A single histidine on a helix draws this site together: it has an aromatic ring to pack against and polar atoms to hydrogen-bond with. It belongs to a KTSC domain-containing protein from Alphaproteobacteria, the target here, and the binder is a nanobody. The structures are all computed, and so is each effect on binding, judged from how a structure prediction model scored the interface; nothing is measured.

Target sequence: MHVDSEAIEDIDYEARRKRLLVRFTSGERYAYADVPGEVHRSFLDADSKGRFFHQHIDGRYRYERLRG

Starting nanobody, the first reference: QVQLVESGGGLVQTGDSLRLSCAASGRTSSISNMGWFRQAPGKERELVAAIGGPPGLAYYADFAKGRFTISRDNAKNMLYLRMSSLKPEDTAVYYCAALRPGRAGLKPEDYAYWGQGTQVTVSS

Predicted complex (target, then binder):
Amino acid sequence: MHVDSEAIEDIDYEARRKRLLVRFTSGERYAYADVPGEVHRSFLDADSKGRFFHQHIDGRYRYERLRG
Amino acid sequence: QVQLVESGGGLVQTGDSLRLSCAASGRTSSISNMGWFRQAPGKERELVAAIGGPPGLAYYADFAKGRFTISRDNAKNMLYLRMSSLKPEDTAVYYCAALRPGRAGLKPEDYAYWGQGTQVTVSS
């Protein structure tokens, strides 16, 4: 899903894996592990995607950088 | 077991620049994201800027956008705040703070580790 944010370009979620996929405006993509579906839904509903990311995701979930 | 020590504060004039530093020592594996907070007399402690894990995104309070830059040197366990175009309203004690691993947040109550603070005074 493409989002209107200064730092975050795309947010996707693999529900079976609880895997949140975030593409940043830098072009980098990251996968966050063990993210509850509730957090993903709240992320989509947030007025500021960047603020939500810092408040609820960044630092809380293990992650890996994705290629491509 | 984690110590955060701020430095670089002082008395400056309106329009000046100043760089604050924060040295982290001890069990630095016990900290993750870091940030700067400030507290002016008679006011509550407020976020200035935070910096997270990869890709290393910074978050800035509205008053700091365009004037302040947060950065981090993980190899040296240092956090920095470059402040430019300083105003009398920026006068405050500035605190370095850090989250425990597995925690997120931008509010003072989210941060587990705090420095003692460094005074910044901006005269007209």

Residues are numbered sequentially along each chain. The histidine is target H54. In the starting model, the binder's Y59 (CDR2) and L106 (CDR3) pack on it, and the backbone of G105 (CDR3) hydrogen-bonds with the backbones of H54 and Q55. On one side lies a greasy patch, where P54, P55 and L57 of CDR2 meet target residues F24, Y30, F53 and Y63. On the other is a polar loop, where N33 of CDR1 hydrogen-bonds to target D58, and the backbones of G102 and R103 pair with that of target G59.

The variant P55E/G102N/R103S/G105Q changes one CDR2 residue on the greasy patch and three CDR3 residues that meet the target through their backbones. It scores far below the reference. P55 had packed on target F24 and Y30, but the model no longer places the variant with confidence, so no new contacts can be read. Glutamate's negative charge probably suits that aromatic surface poorly, though four mutations made together cannot be separated. The reference stands.

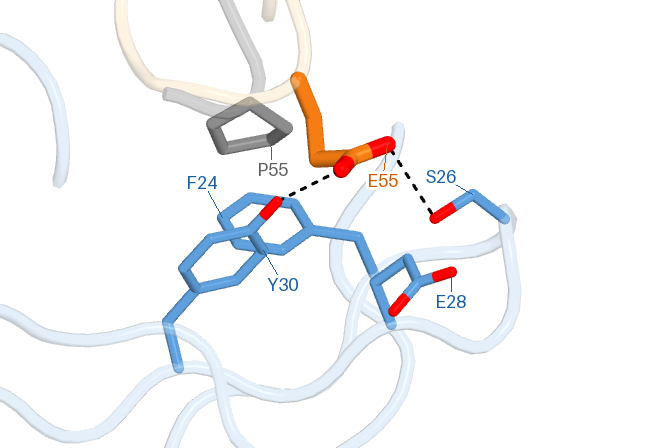
Close-up of P55E, with the old side chain in gray, the new one in orange and target residues F24, S26, E28 and Y30 in blue. The close-ups each come from a single predicted structure, whose polar contacts are dashed; the text counts only contacts that most of the models share.

Next comes N33T/L57I/G102S/G105F, spread over all three CDRs. This variant is much less likely to bind, by the model. In the reference, N33 hydrogen-bonds to D58, L57 packs on target A7, F24 and F53, and the two glycines make backbone hydrogen bonds. None of these can be followed into the variant, whose pose is uncertain. Phenylalanine puts a bulky ring where glycine had no side chain, which may be one difficulty among several. The starting design remains the reference.

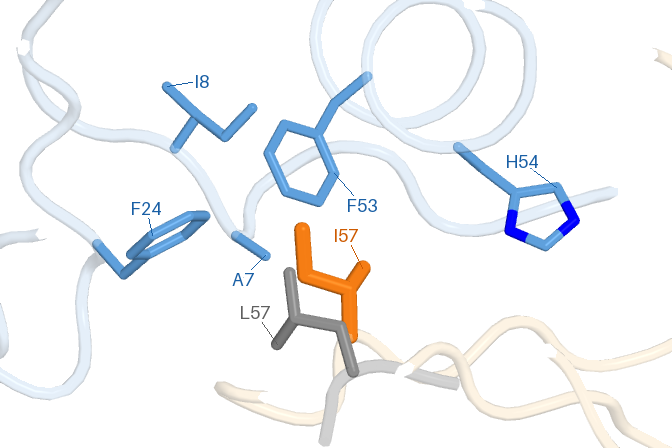
Close-up of L57I with target residues A7, I8, F24, F53 and H54.

P54A/A58P/Y59F works entirely within CDR2. The variant comes out ahead in the prediction, by a plain margin. A54 still packs on target Y30 and Y63, and P58, like A58 before it, only grazes H54. F59 keeps the packing of Y59 on R51 and H54 and adds D4. Losing the tyrosine hydroxyl evidently costs little here, perhaps because the ring does most of the work, but the gain belongs to the three mutations together. This variant becomes the reference.

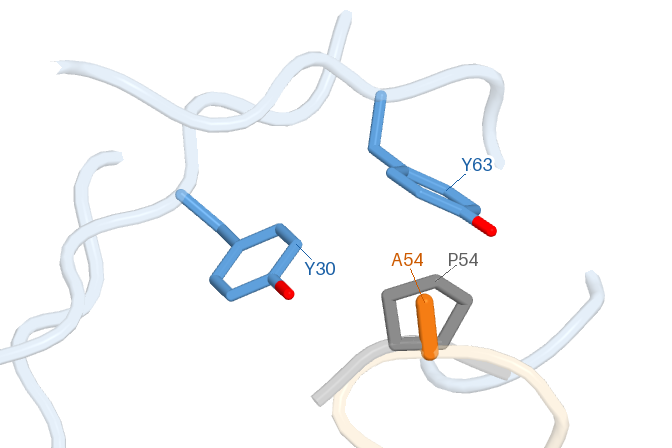
Close-up of P54A with target residues Y30 and Y63.

G53K gives a CDR2 glycine a long, positively charged side chain. The mutation is expected to enhance affinity, again plainly. Its contacts say little about why: G53 has no steady contact in the current reference, and K53 brushes only lightly against target Y63. As the mutation stands alone, the predicted gain is its own, even if the reason stays open. K53 is carried forward in the new reference.

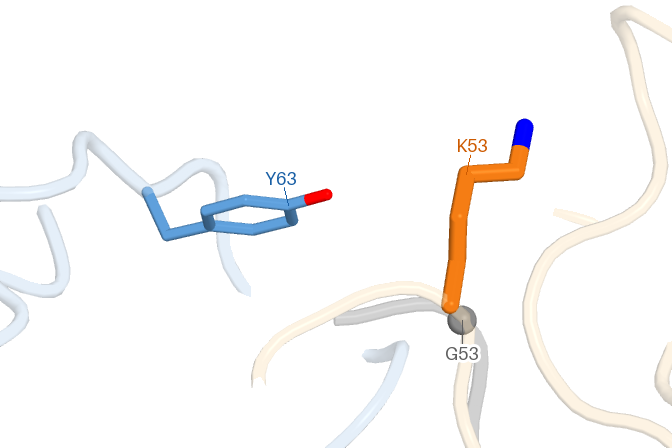
Close-up of G53K with target residue Y63.

G105D places an acidic side chain on the CDR3 glycine beside H54. It is predicted to destabilize the complex severely. G105 pairs backbone to backbone with H54, and with aspartate there the model finds no pose it trusts. A likely reason is that this close contact has little room for a side chain. The reference is unchanged.

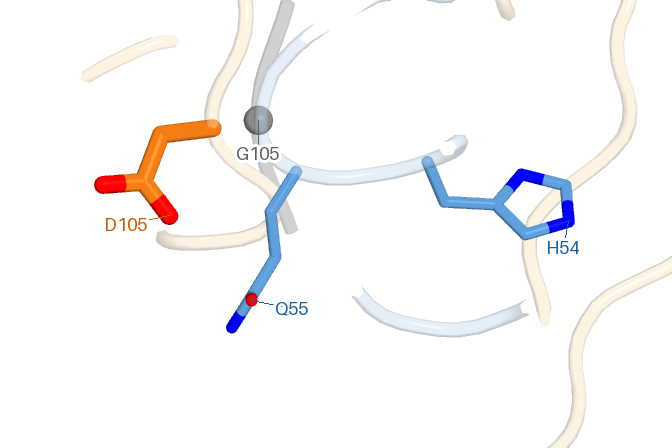
Close-up of G105D, the variant laid onto the earlier design's pose, with target residues H54 and Q55.

P55N/P58F/L106Y swaps two CDR2 prolines and a CDR3 leucine. By the model's scoring, it falls far behind the reference. P55 had packed on F24, Y30 and F53, L106 on H54 and Q55, while P58 barely met H54. The variant has no reliable pose to compare. Asparagine is more polar than proline and so probably a poorer partner for the aromatic patch, but the share of each mutation is unknown. The reference holds.

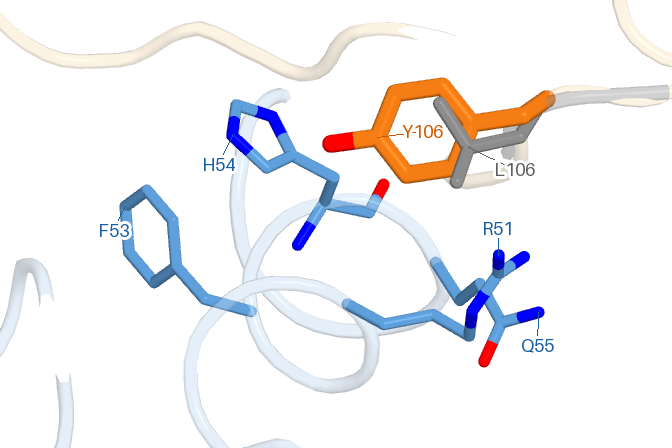
Close-up of L106Y, the variant laid onto the earlier design's pose, with target residues R51, F53, H54 and Q55.

F59S/G102A/R103F trims an aromatic side chain in CDR2 and alters two neighbors in CDR3. The variant is expected to reduce affinity sharply. F59 had packed on R51 and H54, G102 had lightly touched G59 and R60, and the backbone of R103 had hydrogen-bonded with that of G59. The model cannot settle how the variant docks. Serine is too small to replace the phenylalanine ring, a plausible contributor, though not one this trio isolates. The reference stays.

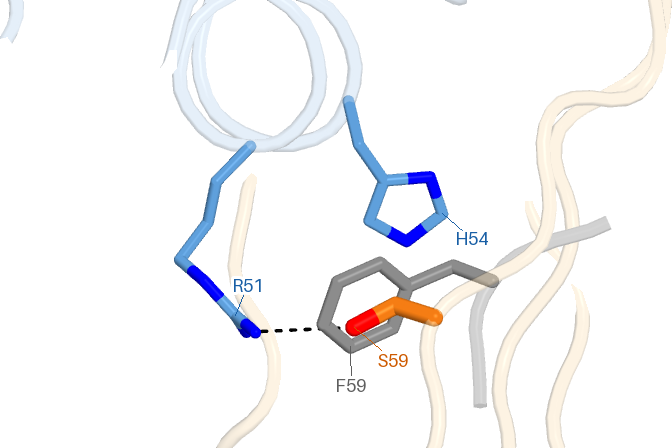
Close-up of F59S with target residues R51 and H54.

N33E changes one CDR1 residue facing the polar loop. It scores far below the reference. The side chain of N33 hydrogen-bonds to the backbone of D58 and also packs on that residue; with E33, confidence in the pose is gone. Here the inference is simple: glutamate and aspartate are both negatively charged and should repel each other. N33 is kept.

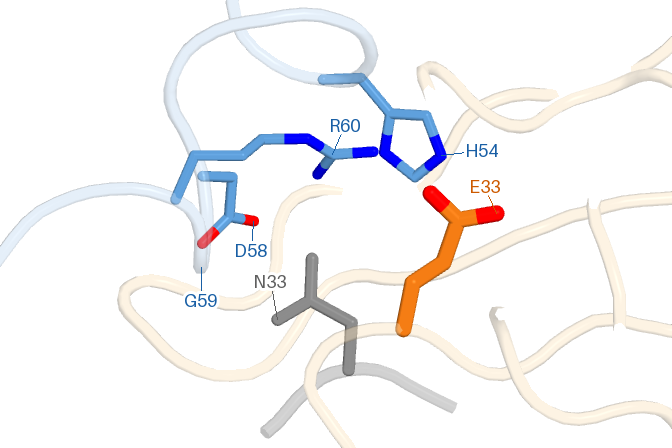
Close-up of N33E with target residues H54, D58, G59 and R60.

F59M exchanges the CDR2 ring for a flexible, still greasy side chain. The model puts this variant far behind. Yet M59 packs on R51 and H54, just as F59 does, so the listed contacts do not explain the drop. Losing the aromatic ring may matter, but that is only a guess. F59 stays in the reference.

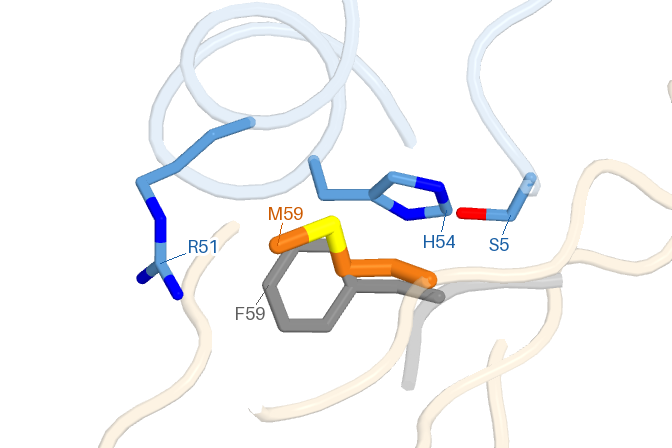
Close-up of F59M with target residues S5, R51 and H54.

N33K/G56Q/R103Q/K107G combines a new charge in CDR1 with one mutation in CDR2 and two in CDR3. This variant is more likely to bind, by the model, and the margin is plain. The side chain of K33 hydrogen-bonds to H54, including its backbone, and forms a salt bridge with D58. Q103 only skims D58, G59 and R60, where R103 had a backbone hydrogen bond with G59; positions 56 and 107 have no steady contact before or after, and P55 no longer packs on F53. Opposite charges at K33 and D58 probably help, though the gain is shared by all four mutations. The variant becomes the reference.

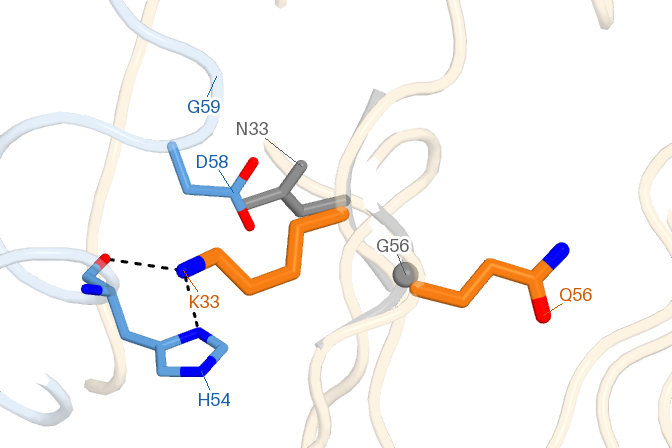
Close-up of N33K and G56Q with target residues H54, D58 and G59.

L57K puts a charge at the CDR2 leucine. The mutation is predicted to destabilize the complex by a large margin. L57 packs on A7, F24, F53 and H54; K57 keeps A7, gains E6 and loses the other three. Its backbone hydrogen bond to H54 survives, and P55 and Q56 pick up some new packing nearby, without rescuing the score. A charged side chain is probably a poor stand-in for leucine beside two phenylalanines. L57 remains.

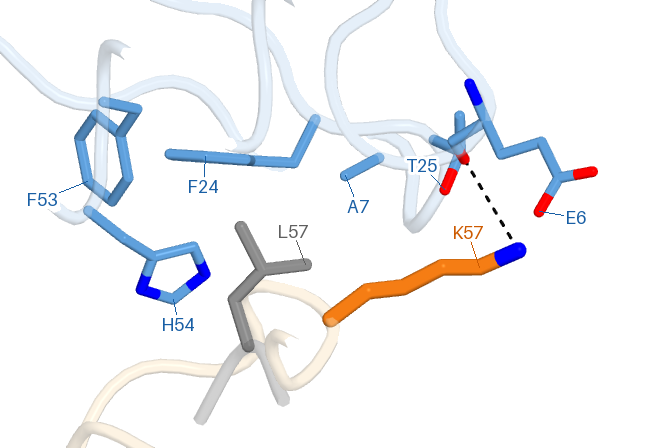
Close-up of L57K with target residues E6, A7, F24, T25, F53 and H54.

F59M is now tested in the updated reference, with K33 and Q103 in place. It comes out behind in the prediction, plainly but not drastically. M59 again packs on R51 and H54, and the backbone of Q103 even gains a hydrogen bond with that of G59. The contacts leave the result unexplained. F59 is retained.

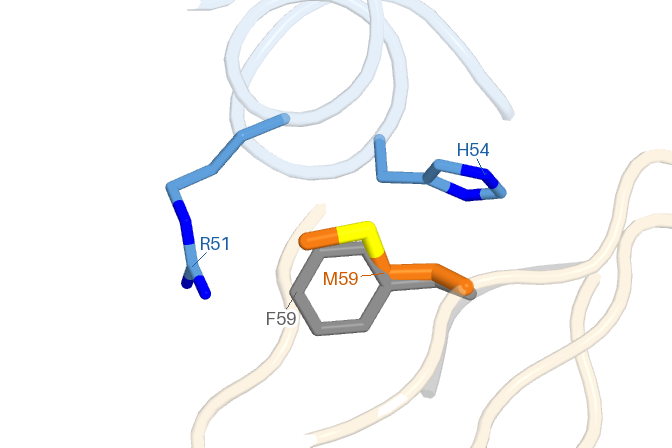
Close-up of F59M with target residues R51 and H54.

P55G removes the side chain from the CDR2 proline. The variant scores far below the reference. P55 packs on F24 and Y30, whereas G55 has no steady contact, and neighboring A54 loses its packing on Y63. With no side chain, glycine offers almost nothing to fill the greasy patch, which probably accounts for much of the loss. P55 stays.

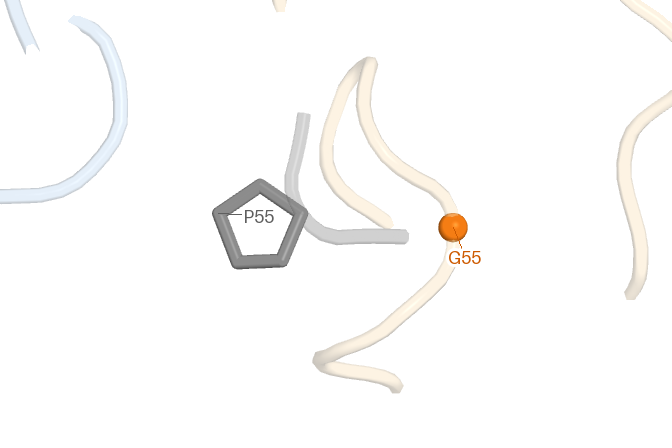
Close-up of P55G, the old binder laid onto the new pose, with no target residue close enough to be drawn.

P55A/L99H/L106I pairs a smaller CDR2 residue with two CDR3 changes. It is much less likely to bind, by the model. P55 had packed on F24 and Y30, L106 on H54 and Q55, and L99 had only lightly touched D58 and G59. No dependable pose shows what replaces them. Alanine offers less surface than proline, a possible factor that the other mutations obscure. The reference is kept.

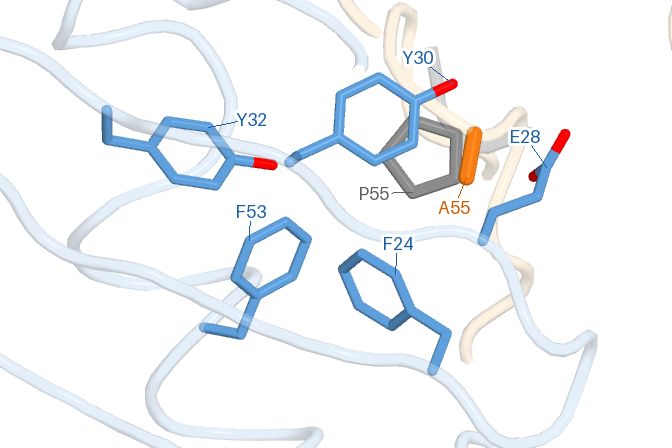
Close-up of P55A with target residues F24, E28, Y30, Y32 and F53.

K33N/P55F/L99T returns asparagine to CDR1, enlarges the greasy CDR2 residue and makes L99 polar. A severe loss of affinity is expected. K33 had bonded to H54 and D58, and P55 had packed on F24 and Y30; the variant's own contacts are too uncertain to read. Neutral asparagine cannot form the salt bridge with D58, which may contribute, but the three effects are entangled. The reference does not change.

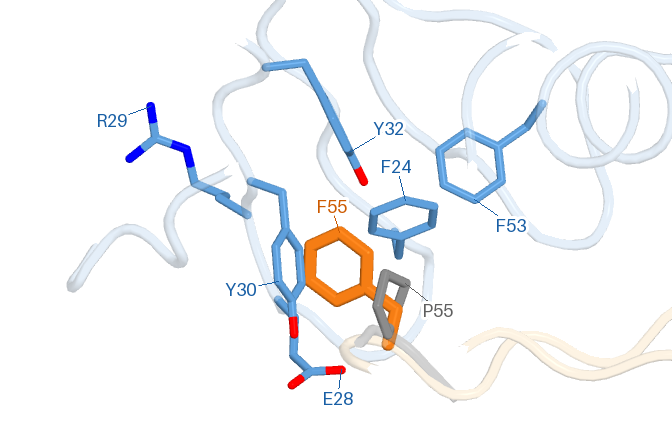
Close-up of P55F, the variant laid onto the earlier design's pose, with target residues F24, E28, R29, Y30, Y32 and F53.

A54L/L57W/L99P/G102E adds bulk to CDR2 and changes two CDR3 residues. The variant scores below the reference, by a plain margin. L54 packs on F24, Y30, F53 and Y63, and W57 hydrogen-bonds to E28, but the whole pose shifts. P55 loses F24 and Y30, and K33 loses its hydrogen bond to the H54 side chain, while K53 gains contacts with D58 and Y63. The added bulk may displace contacts that already fit, though the mutations cannot be judged singly. The reference remains as it was.

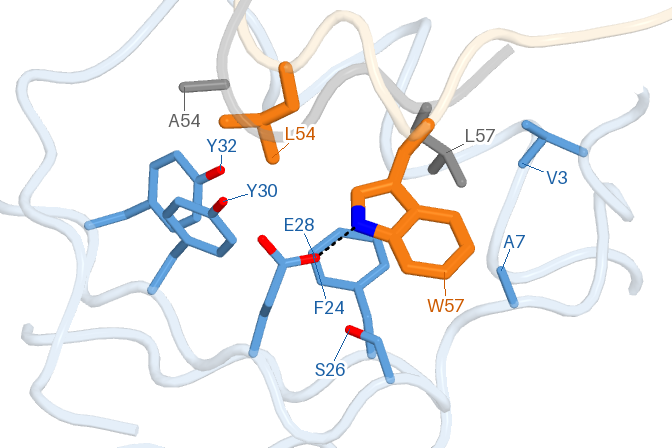
Close-up of L57W and A54L with target residues V3, A7, F24, S26, E28, Y30 and Y32.

The best design is therefore the reference set by N33K/G56Q/R103Q/K107G, which also carries G53K and P54A/A58P/Y59F. It is predicted to bind far better than the starting nanobody, with a confidently modelled interface.

Final nanobody: QVQLVESGGGLVQTGDSLRLSCAASGRTSSISKMGWFRQAPGKERELVAAIGKAPQLPFYADFAKGRFTISRDNAKNMLYLRMSSLKPEDTAVYYCAALRPGQAGLGPEDYAYWGQGTQVTVSS

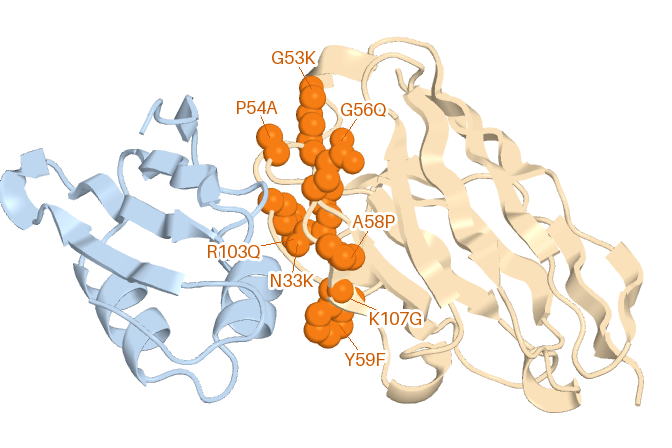
The whole final complex, with the target in pale blue, the binder in pale orange and the side chains that differ from the start as orange spheres.

What the predictions favor on this target is a greasy CDR2, a positive charge in CDR1 and a close backbone contact from CDR3. At position 55, proline suits the patch of F24 and Y30; glycine alone is heavily penalized, and polar, smaller or larger replacements fare badly in combinations. Position 57 wants leucine against A7, F24, F53 and H54. Lysine is clearly disfavored there, while isoleucine and tryptophan appear only in losing groups. Position 59 favors phenylalanine over methionine against R51 and H54, for reasons the contacts do not show. At 54, small alanine is enough.

Facing D58, position 33 favors lysine and should avoid glutamate; the support for lysine is strong in its contacts but comes from combined mutations. Lysine at 53 is favored on its own, without a clear cause. In CDR3, G105 is best left as glycine beside H54, since aspartate alone is costly and larger side chains fail in company. L106 packs on H54 and Q55, and G102 lies near G59 and R60; keeping both is the cautious choice, as their replacements were never tested alone. Above all, the predictions warn against negative charge facing D58, against charge in the greasy patch, and against assuming that more bulk or more contacts means a better fit.